Target, a DUF3225 domain-containing protein from Paracoccaceae: MDGFDADAVAAEIGAAFEAYERALGANDIEALAGFFWDDPRSTRLGPEGGFYGHAQITAFRRARDVSDTARELFETRIVALTPDLGTATTEYRRLASGRRGAQSQVWMRRPEGWRIVSAHVSLQP

Starting design, a 75-residue minibinder: QRLLTPEEAARYREIYRQNAQEIFGFVPENYRDDGERRQRIFEIMAKKPDDWTAEEIAILAEVIEAFLAHRRRQQ

In silico complex, binder last:
Amino acid sequence: MDGFDADAVAAEIGAAFEAYERALGANDIEALAGFFWDDPRSTRLGPEGGFYGHAQITAFRRARDVSDTARELFETRIVALTPDLGTATTEYRRLASGRRGAQSQVWMRRPEGWRIVSAHVSLQP
Amino acid sequence: QRLLTPEEAARYREIYRQNAQEIFGFVPENYRDDGERRQRIFEIMAKKPDDWTAEEIAILAEVIEAFLAHRRRQQ
């Protein structure tokens, strides 16, 4: 743990996070699914329910109503915990409805690149 | 399992496209006691509707019909 370049790792996670946010804004289903760890243990929890494993998460992305998913982010924080593990957290506001929420993601370096292994999204009424 | 005509398959794909979020949301509870079938349904739904095989659209047709019957009962 000690002796790794935490700033460099956080920059890598940040770049992956920004690419994920661009895919989300474009509703690029293949890209969005590709950011999640392709493993039955991956999770995405949110106001739509809990989705477990890559197939459920991909099906959710494809079925999702995106009429109110465009959002602005604030208080984004990238924390590198090990050379291969970190978190990305942010607060957000949906542009169409004005509803506020928050998001936590756990990112892991995999042989295929950085992947989200678990995510939780909240959305206020 | 009855074979679908090309016209029936096209109709089910279109019903799914128009109702995707609701049909997707219907699956967890409607198949809660059949995890293997539920997982197979999600694997099909992870694909674009245009990429479904004949077998896959026949499976989804049963899900779509169950959803439509359920929706009628809610109205």
């Amino acid at each position: 743990m000690d002796g790794f370049d935490a700033d460099a790792v956080a920059a890598e996670i940040g770049a992956a996070f920004e690419a994920y946010e661009r895919a989300l804004g474009a509703n690029d289903i293949e890209a969005l699914a590709g950011f999640f760890w392709d493993d039955p243990r991956s999770t995405r929890l949110g106001p739509e329910g809990g989705f477990y494993g890559h197939a459920q998460i991909t099906a959710f992305r494809r079925a999702r109503d995106v009429s109110d998913t465009a959002r602005e982010l604030f208080e984004t924080r990238i924390v590198a915990l090990t050379p291969d593990l970190g978190t990305a957290t942010t607060e957000y506001r949906r542009l169409a409805s004005g509803r506020r929420g928050a998001q936590s993601q756990v990112w892991m370096r995999r042989p295929e690149g950085w992947r989200i292994v678990s995510a939780h999204v909240s959305l206020q009424p | 399992q009855r074979l679908l005509t090309p016209e029936e398959a096209a109709r089910y794909r279109e019903i799914y496209r128009q109702n995707a979020q609701e049909i997707f949301g219907f699956v967890p509870e409607n198949y809660r006691d059949d995890g293997e079938r539920r997982q197979r349904i999600f694997e099909i739904m992870a694909k674009k509707p245009d990429d479904w095989t004949a077998e896959e659209i026949a499976i989804l047709a049963e899900v779509i019909e169950a959803f439509l019957a359920h929706r009628r009962r809610q109205q």

The site centred on a helical stretch of the target carrying A55, Q56, T58, A59, F60, R62 and A63. Around it lay F51 on a strand, E30 on a helix, and E48, R64 and D65 in loops. All structures and outcomes here came from a predictive model, and real binding may differ.

At the start, the binder's helix 1 placed A20 against target A63 and F24 across target F51, A59, F60 and A63, while its Q21 hydrogen-bonded to the target backbone at A63 and D65. From helix 2, F42 met target Q56, and A46 lay on target T58 and A59, with a backbone hydrogen bond to R62. A script chose the mutations, which all refer to the binder, and applied each set to the incumbent, the best design up to that point.

Trial 1 introduced G25M, which was predicted to be highly advantageous. The glycine, in helix 1, had made no lasting contact, whereas methionine reached target F51. A flexible, nonpolar side chain suits an aromatic surface, and replacing glycine also tends to stabilise a helix, so both effects may have contributed. This design became the incumbent.

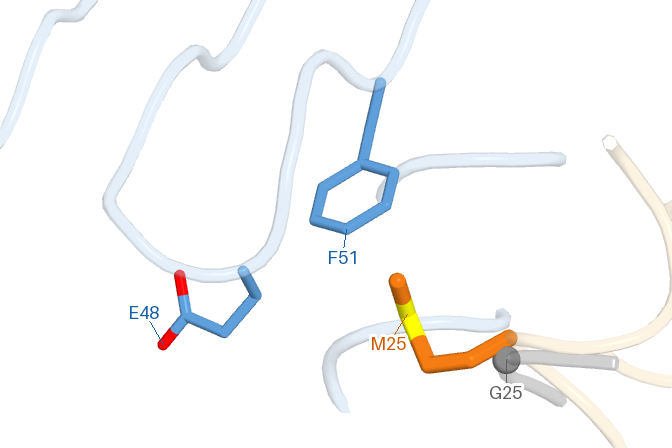
G25M beside target E48 and F51, with the old side chain in gray, the new one in orange and target residues in blue. Only one of the repeated predictions is pictured each time, with dashes for its possible hydrogen bonds; some don't hold up in repeat predictions, and the text doesn't count them.

In trial 2, P28Y was predicted to be severely damaging. The helix 1 proline had only grazed target Q56. Tyrosine lay along target G49, G50 and F51 and hydrogen-bonded to the G50 backbone, while binder Q21 and F42 picked up target R64 and A59. These added contacts did not explain the setback, and the proline stayed.

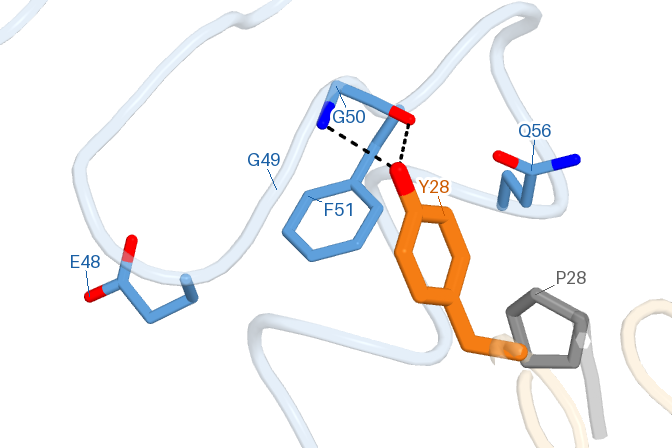
P28Y with target G49, G50, F51 and Q56.

Trial 3 combined Q21G, P28R and K48S, a set predicted to be damaging. Glycine at 21 lost both hydrogen bonds to the target backbone and hardly reached A63. Arginine at 28 rested on target F51. In the loop after helix 2, serine at 48 just brushed target R62, where lysine had brushed both E30 and R62. The lost hydrogen bonds were a plausible cause, but the effects could not be separated. None of the three was kept.

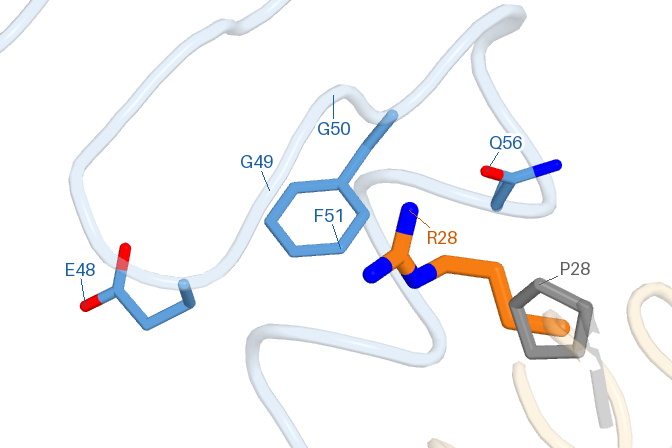
P28R near target E48, G49, G50, F51 and Q56.

F24V, in trial 4, was predicted to be advantageous. The phenylalanine had spread over target F51, Q56, A59, F60 and A63, and valine retained only F51, F60 and A63. Meanwhile binder F42 gained target F51 and A59, and binder Q21 gained target R64. The smaller hydrophobic side chain probably left room for its neighbours to settle against the target. V24 joined M25 in the incumbent.

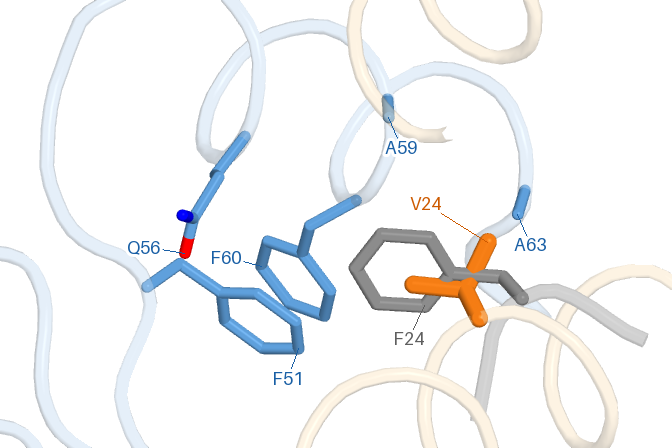
F24V among target F51, Q56, A59, F60 and A63.

Trial 5 tested H70W, predicted to be tolerated with no real gain or loss. Neither histidine nor tryptophan at this helix 3 position made steady contact with the target, so the larger ring apparently had nothing to bind. The incumbent was unchanged.

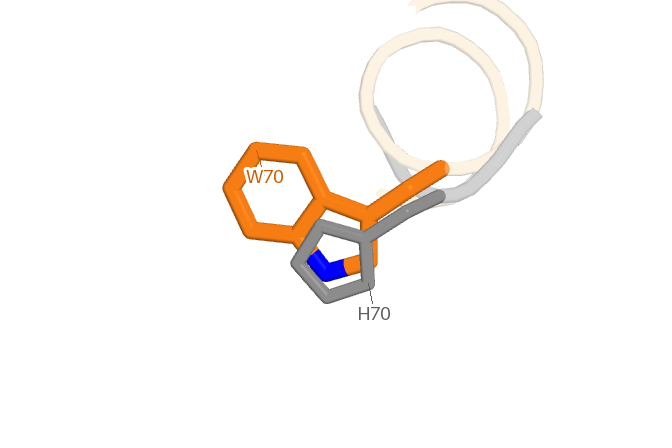
H70W, with no target residue close enough to be drawn.

Trial 6 made Q1S, W52R and T53S together, and the prediction was advantageous. None of these loop positions had been in steady contact with the target. The serines still were not, and binder R52 came near target R62, a pairing of like charges that would ordinarily repel. However, the backbone of binder K47 gained a hydrogen bond to R62, so the loop may have shifted helpfully. No single mutation could be credited, and all three were carried forward.

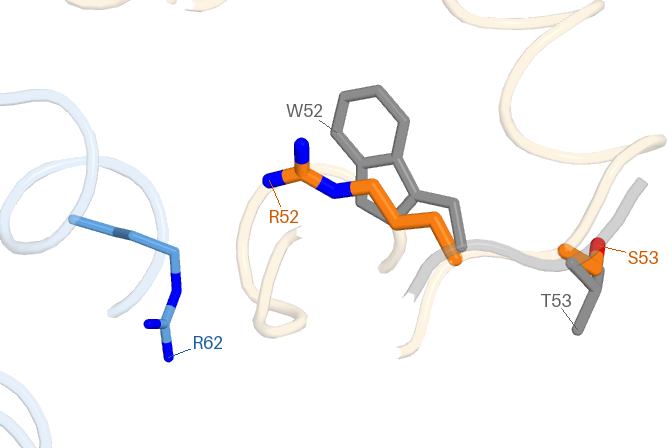
W52R and T53S with target R62.

The trial 7 combination of A20L, M45Y and R52K was predicted to be severely damaging. The model could no longer place the binder reliably, so the new contacts were unknown. Binder A20 had sat against target A63, and M45, in helix 2, had skimmed target A59 and R62. Larger side chains there may have crowded the target helix, although a part for R52K could not be excluded. The set was discarded.

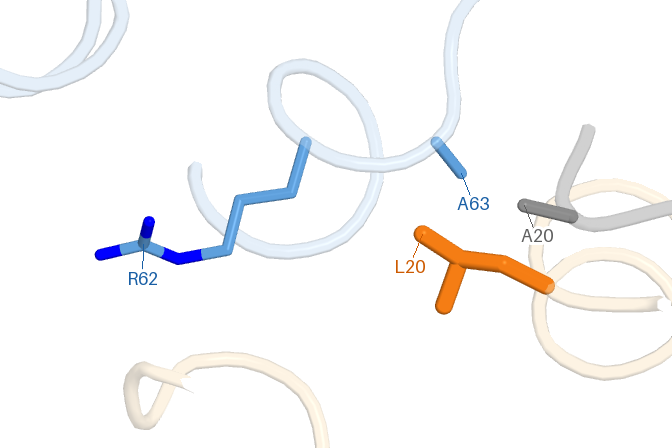
A20L next to target R62 and A63.

In trial 8, Q21K, V24F and M25F were jointly predicted to be damaging. Lysine at 21 lost the hydrogen bonds and the packing on target R64. Phenylalanine at 24 regained target Q56 and A59, and phenylalanine at 25 met target F51 as well as E48, which methionine had by then come to rest on. Binder F42 lost F51 and A59 and picked up A55, while binder A20 left A63. The pattern suggested that F24 and F42 competed for space, but did not isolate a cause. The incumbent stood.

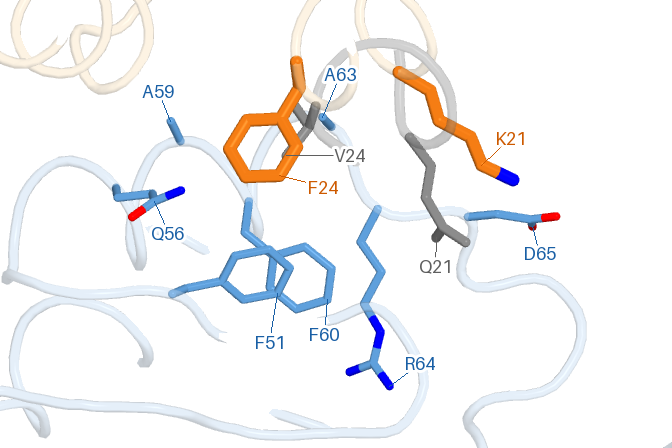
V24F and Q21K with target F51, Q56, A59, F60, A63, R64 and D65.

Trial 9 changed only F42Y, with a strongly damaging predicted effect. Tyrosine kept target F51 and Q56 but lost A59, and binder V24 came away from target F60. The only chemical difference was a hydroxyl group, which probably fitted poorly in this close, largely nonpolar patch. F42 was retained.

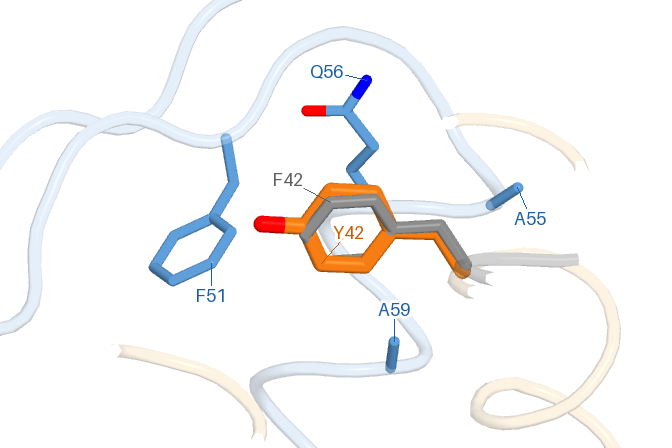
F42Y against target F51, A55, Q56 and A59.

Q21K on its own, in trial 10, was predicted to be damaging. Glutamine had packed on target R64 and formed two hydrogen bonds, one from its main chain to that of A63 and one to the backbone of D65. Lysine made only glancing contact with A63 and D65, and formed no salt bridge with the aspartate. The neutral amide seemed to suit this exposed backbone better than a positive charge, and Q21K alone could have accounted for the setback in trial 8. Glutamine stayed.

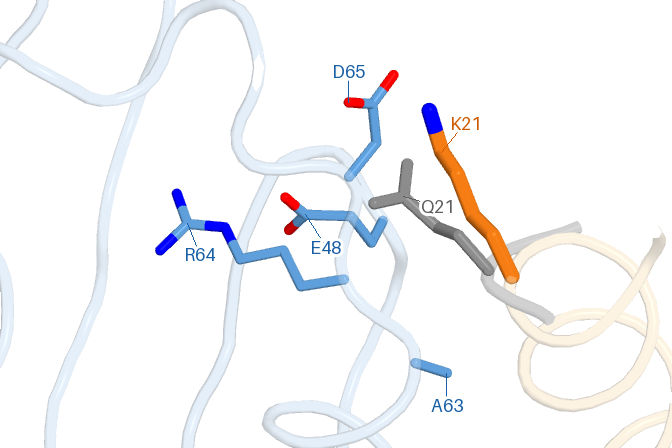
Q21K beside target E48, A63, R64 and D65.

Trial 11 brought together Q21E, Q39F and A46I, which were predicted to be severely damaging. No dependable binding arrangement emerged. Binder Q39, in helix 2, had been marginal, near target A55 and Q56, but A46 had nestled against A55, T58 and A59, where a branched isoleucine might not fit. Glutamate at 21 would also have brought a negative charge near target D65. Either explanation was conjecture, and the set was dropped.

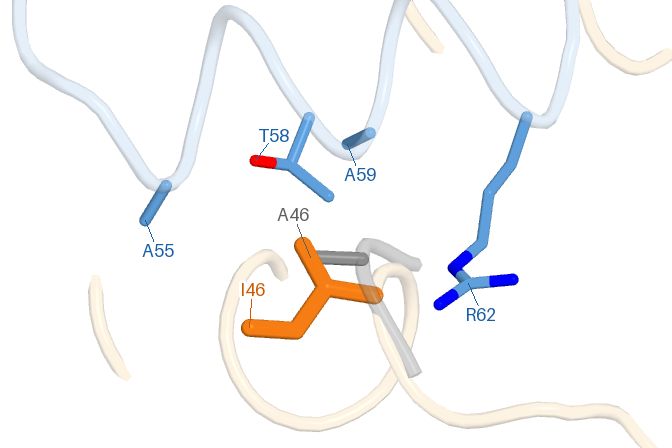
A46I with target A55, T58, A59 and R62.

For Q39A, F42Y and K48S in trial 12, the prediction was heavily damaging. The binder's position was again too uncertain for contacts to be read. The mutations shortened Q39, replaced a lysine that by now packed on target E30 and R62, and repeated a tyrosine substitution that had been costly alone. F42Y was the likeliest contributor, though by itself it had still given a readable interface. Nothing was carried forward.

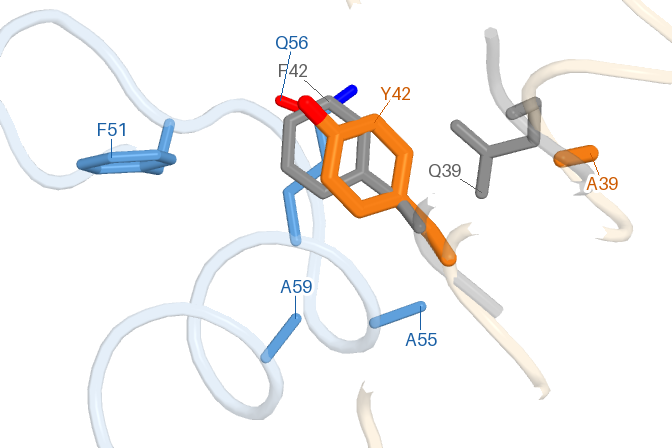
F42Y and Q39A near target F51, A55, Q56 and A59.

Trial 13 applied F42I, E43K and R52E, and the result was predicted to be severely damaging. Isoleucine at 42 met target A55 and Q56 but missed F51 and A59. Binder V24 gained A59 and lost F51, and binder Q21 lost R64. Position 43, in helix 2, only brushed target A55 with either charge, and glutamate at 52 removed the like-charge pairing without forming a steady contact. Loss of the aromatic ring looked the most probable cause, though it was not tested alone. The incumbent held.

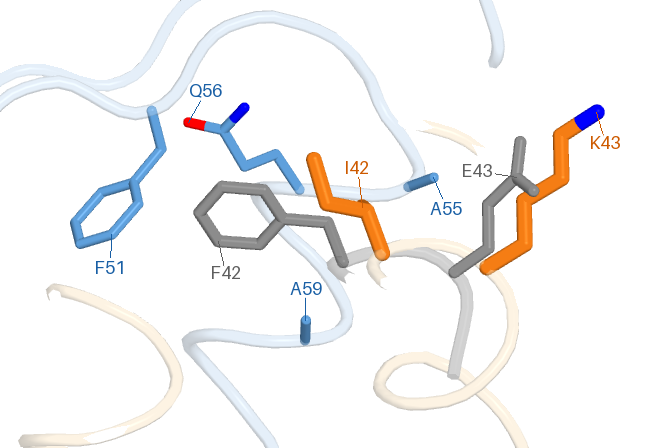
F42I and E43K with target F51, A55, Q56 and A59.

In trial 14, K48E was predicted to be tolerated, about level with the incumbent. Lysine had packed on target E30 and R62. The binder's new glutamate formed a salt bridge with R62 but also sat near the negative E30. With opposite charges flanking the position, attraction and repulsion may have cancelled. Lysine was kept.

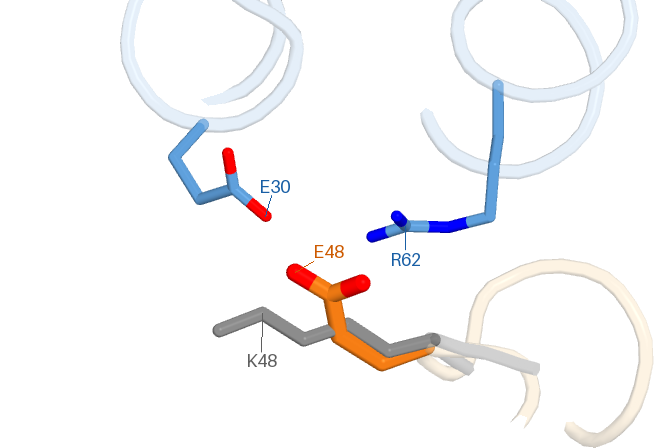
K48E with target E30 and R62.

A20P, F42I and R52V made up trial 15 and were predicted to be severely damaging. The model found no convincing placement for the binder. Proline could have distorted helix 1 where alanine had met target A63, isoleucine again removed the ring at 42, and valine removed the charge at 52. Their separate effects were unknown, and none was adopted.

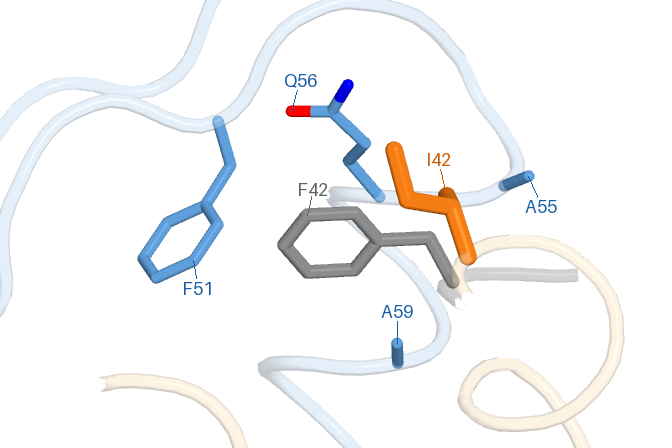
F42I, overlaid on the incumbent's pose, with target F51, A55, Q56 and A59.

Trial 16 comprised F42W, K48P and R52K, with a large damaging effect predicted. Tryptophan touched the same target residues as phenylalanine, but binder V24 lost target F60, as it had with tyrosine. Proline at 48 kept target R62 and lost E30, lysine at 52 made no steady contact, and the backbone hydrogen bond from binder K47 to R62 disappeared. An oversized ring, a constrained loop or both might have been responsible. The design was set aside.

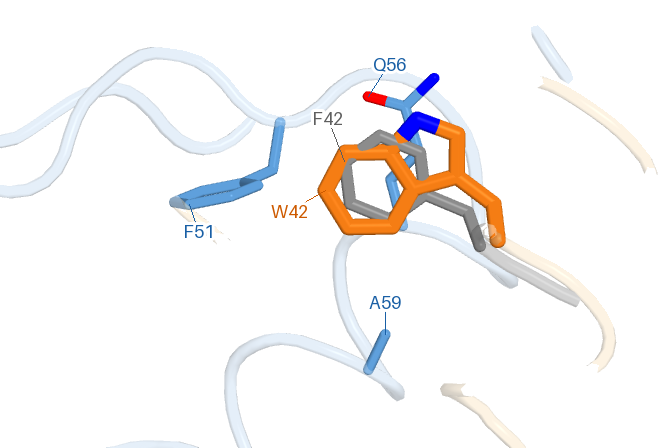
F42W against target F51, Q56 and A59.

R2A, in trial 17, was predicted to be tolerated and essentially neutral. Neither arginine nor alanine engaged the target from the binder's N-terminal loop, consistent with a position outside the interface. The incumbent kept R2.

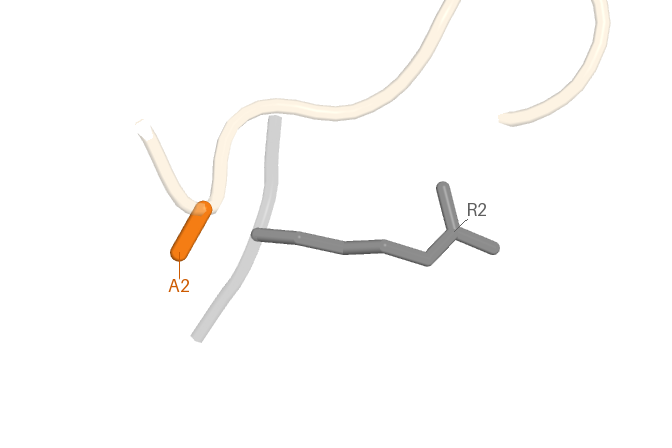
R2A, with no target residue within drawing range.

Trial 18 tried Q21F, which was predicted to be severely damaging. Phenylalanine packed on target E48, F60, A63 and R64, but both hydrogen bonds were gone. Elsewhere, binder V24 lost target F60, binder F42 lost F51, and binder K48 lost R62. The ring seemed to trade specific polar contacts for bulk that unsettled the rest of the interface, and it was not kept.

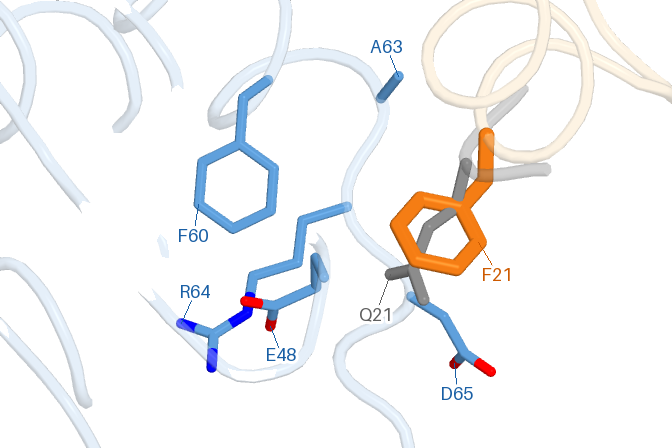
Q21F among target E48, F60, A63, R64 and D65.

The best design overall came from trial 6 and carried Q1S, F24V, G25M, W52R and T53S. It was predicted to be a large improvement on the start, with a confidently modelled interface.

Final design: SRLLTPEEAARYREIYRQNAQEIVMFVPENYRDDGERRQRIFEIMAKKPDDRSAEEIAILAEVIEAFLAHRRRQQ

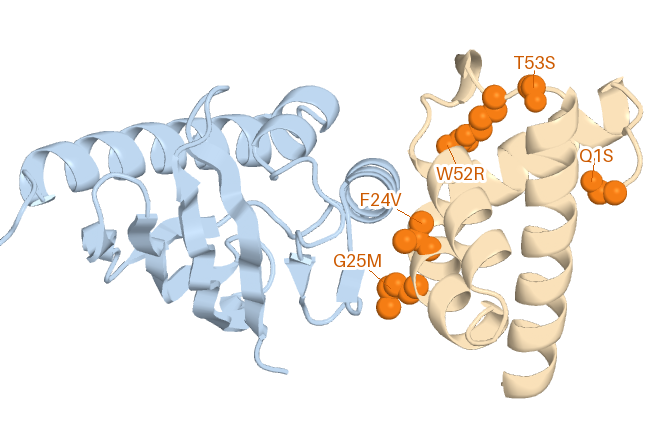
The final complex, with the target in pale blue, the binder in pale orange and side chains that differ from the start as orange spheres.

For this target, the predictions favor closely fitted hydrophobic side chains over F51, A59, F60 and A63. On the binder, that means a compact valine at 24, phenylalanine at 42, and methionine rather than glycine at 25, reaching toward target E48 and F51. They also favor glutamine at 21, hydrogen-bonding to the target backbone at A63 and D65. Alanines at 20 and 46 lie close against the target helix and appear best left small, although their replacements were only tested in combination. Target R62 is held by the backbone of binder residues 46 and 47, and the neighbouring position 48 accepts lysine or glutamate.

The predictions argue against tyrosine at 28 or 42 and against lysine or phenylalanine at 21. Isoleucine and tryptophan at 42 are also suspect, on evidence from combined mutations. Changes at 2 and 70, away from the target, offered no predicted gain, and extra contacts from a large aromatic side chain were no guarantee of better predicted binding.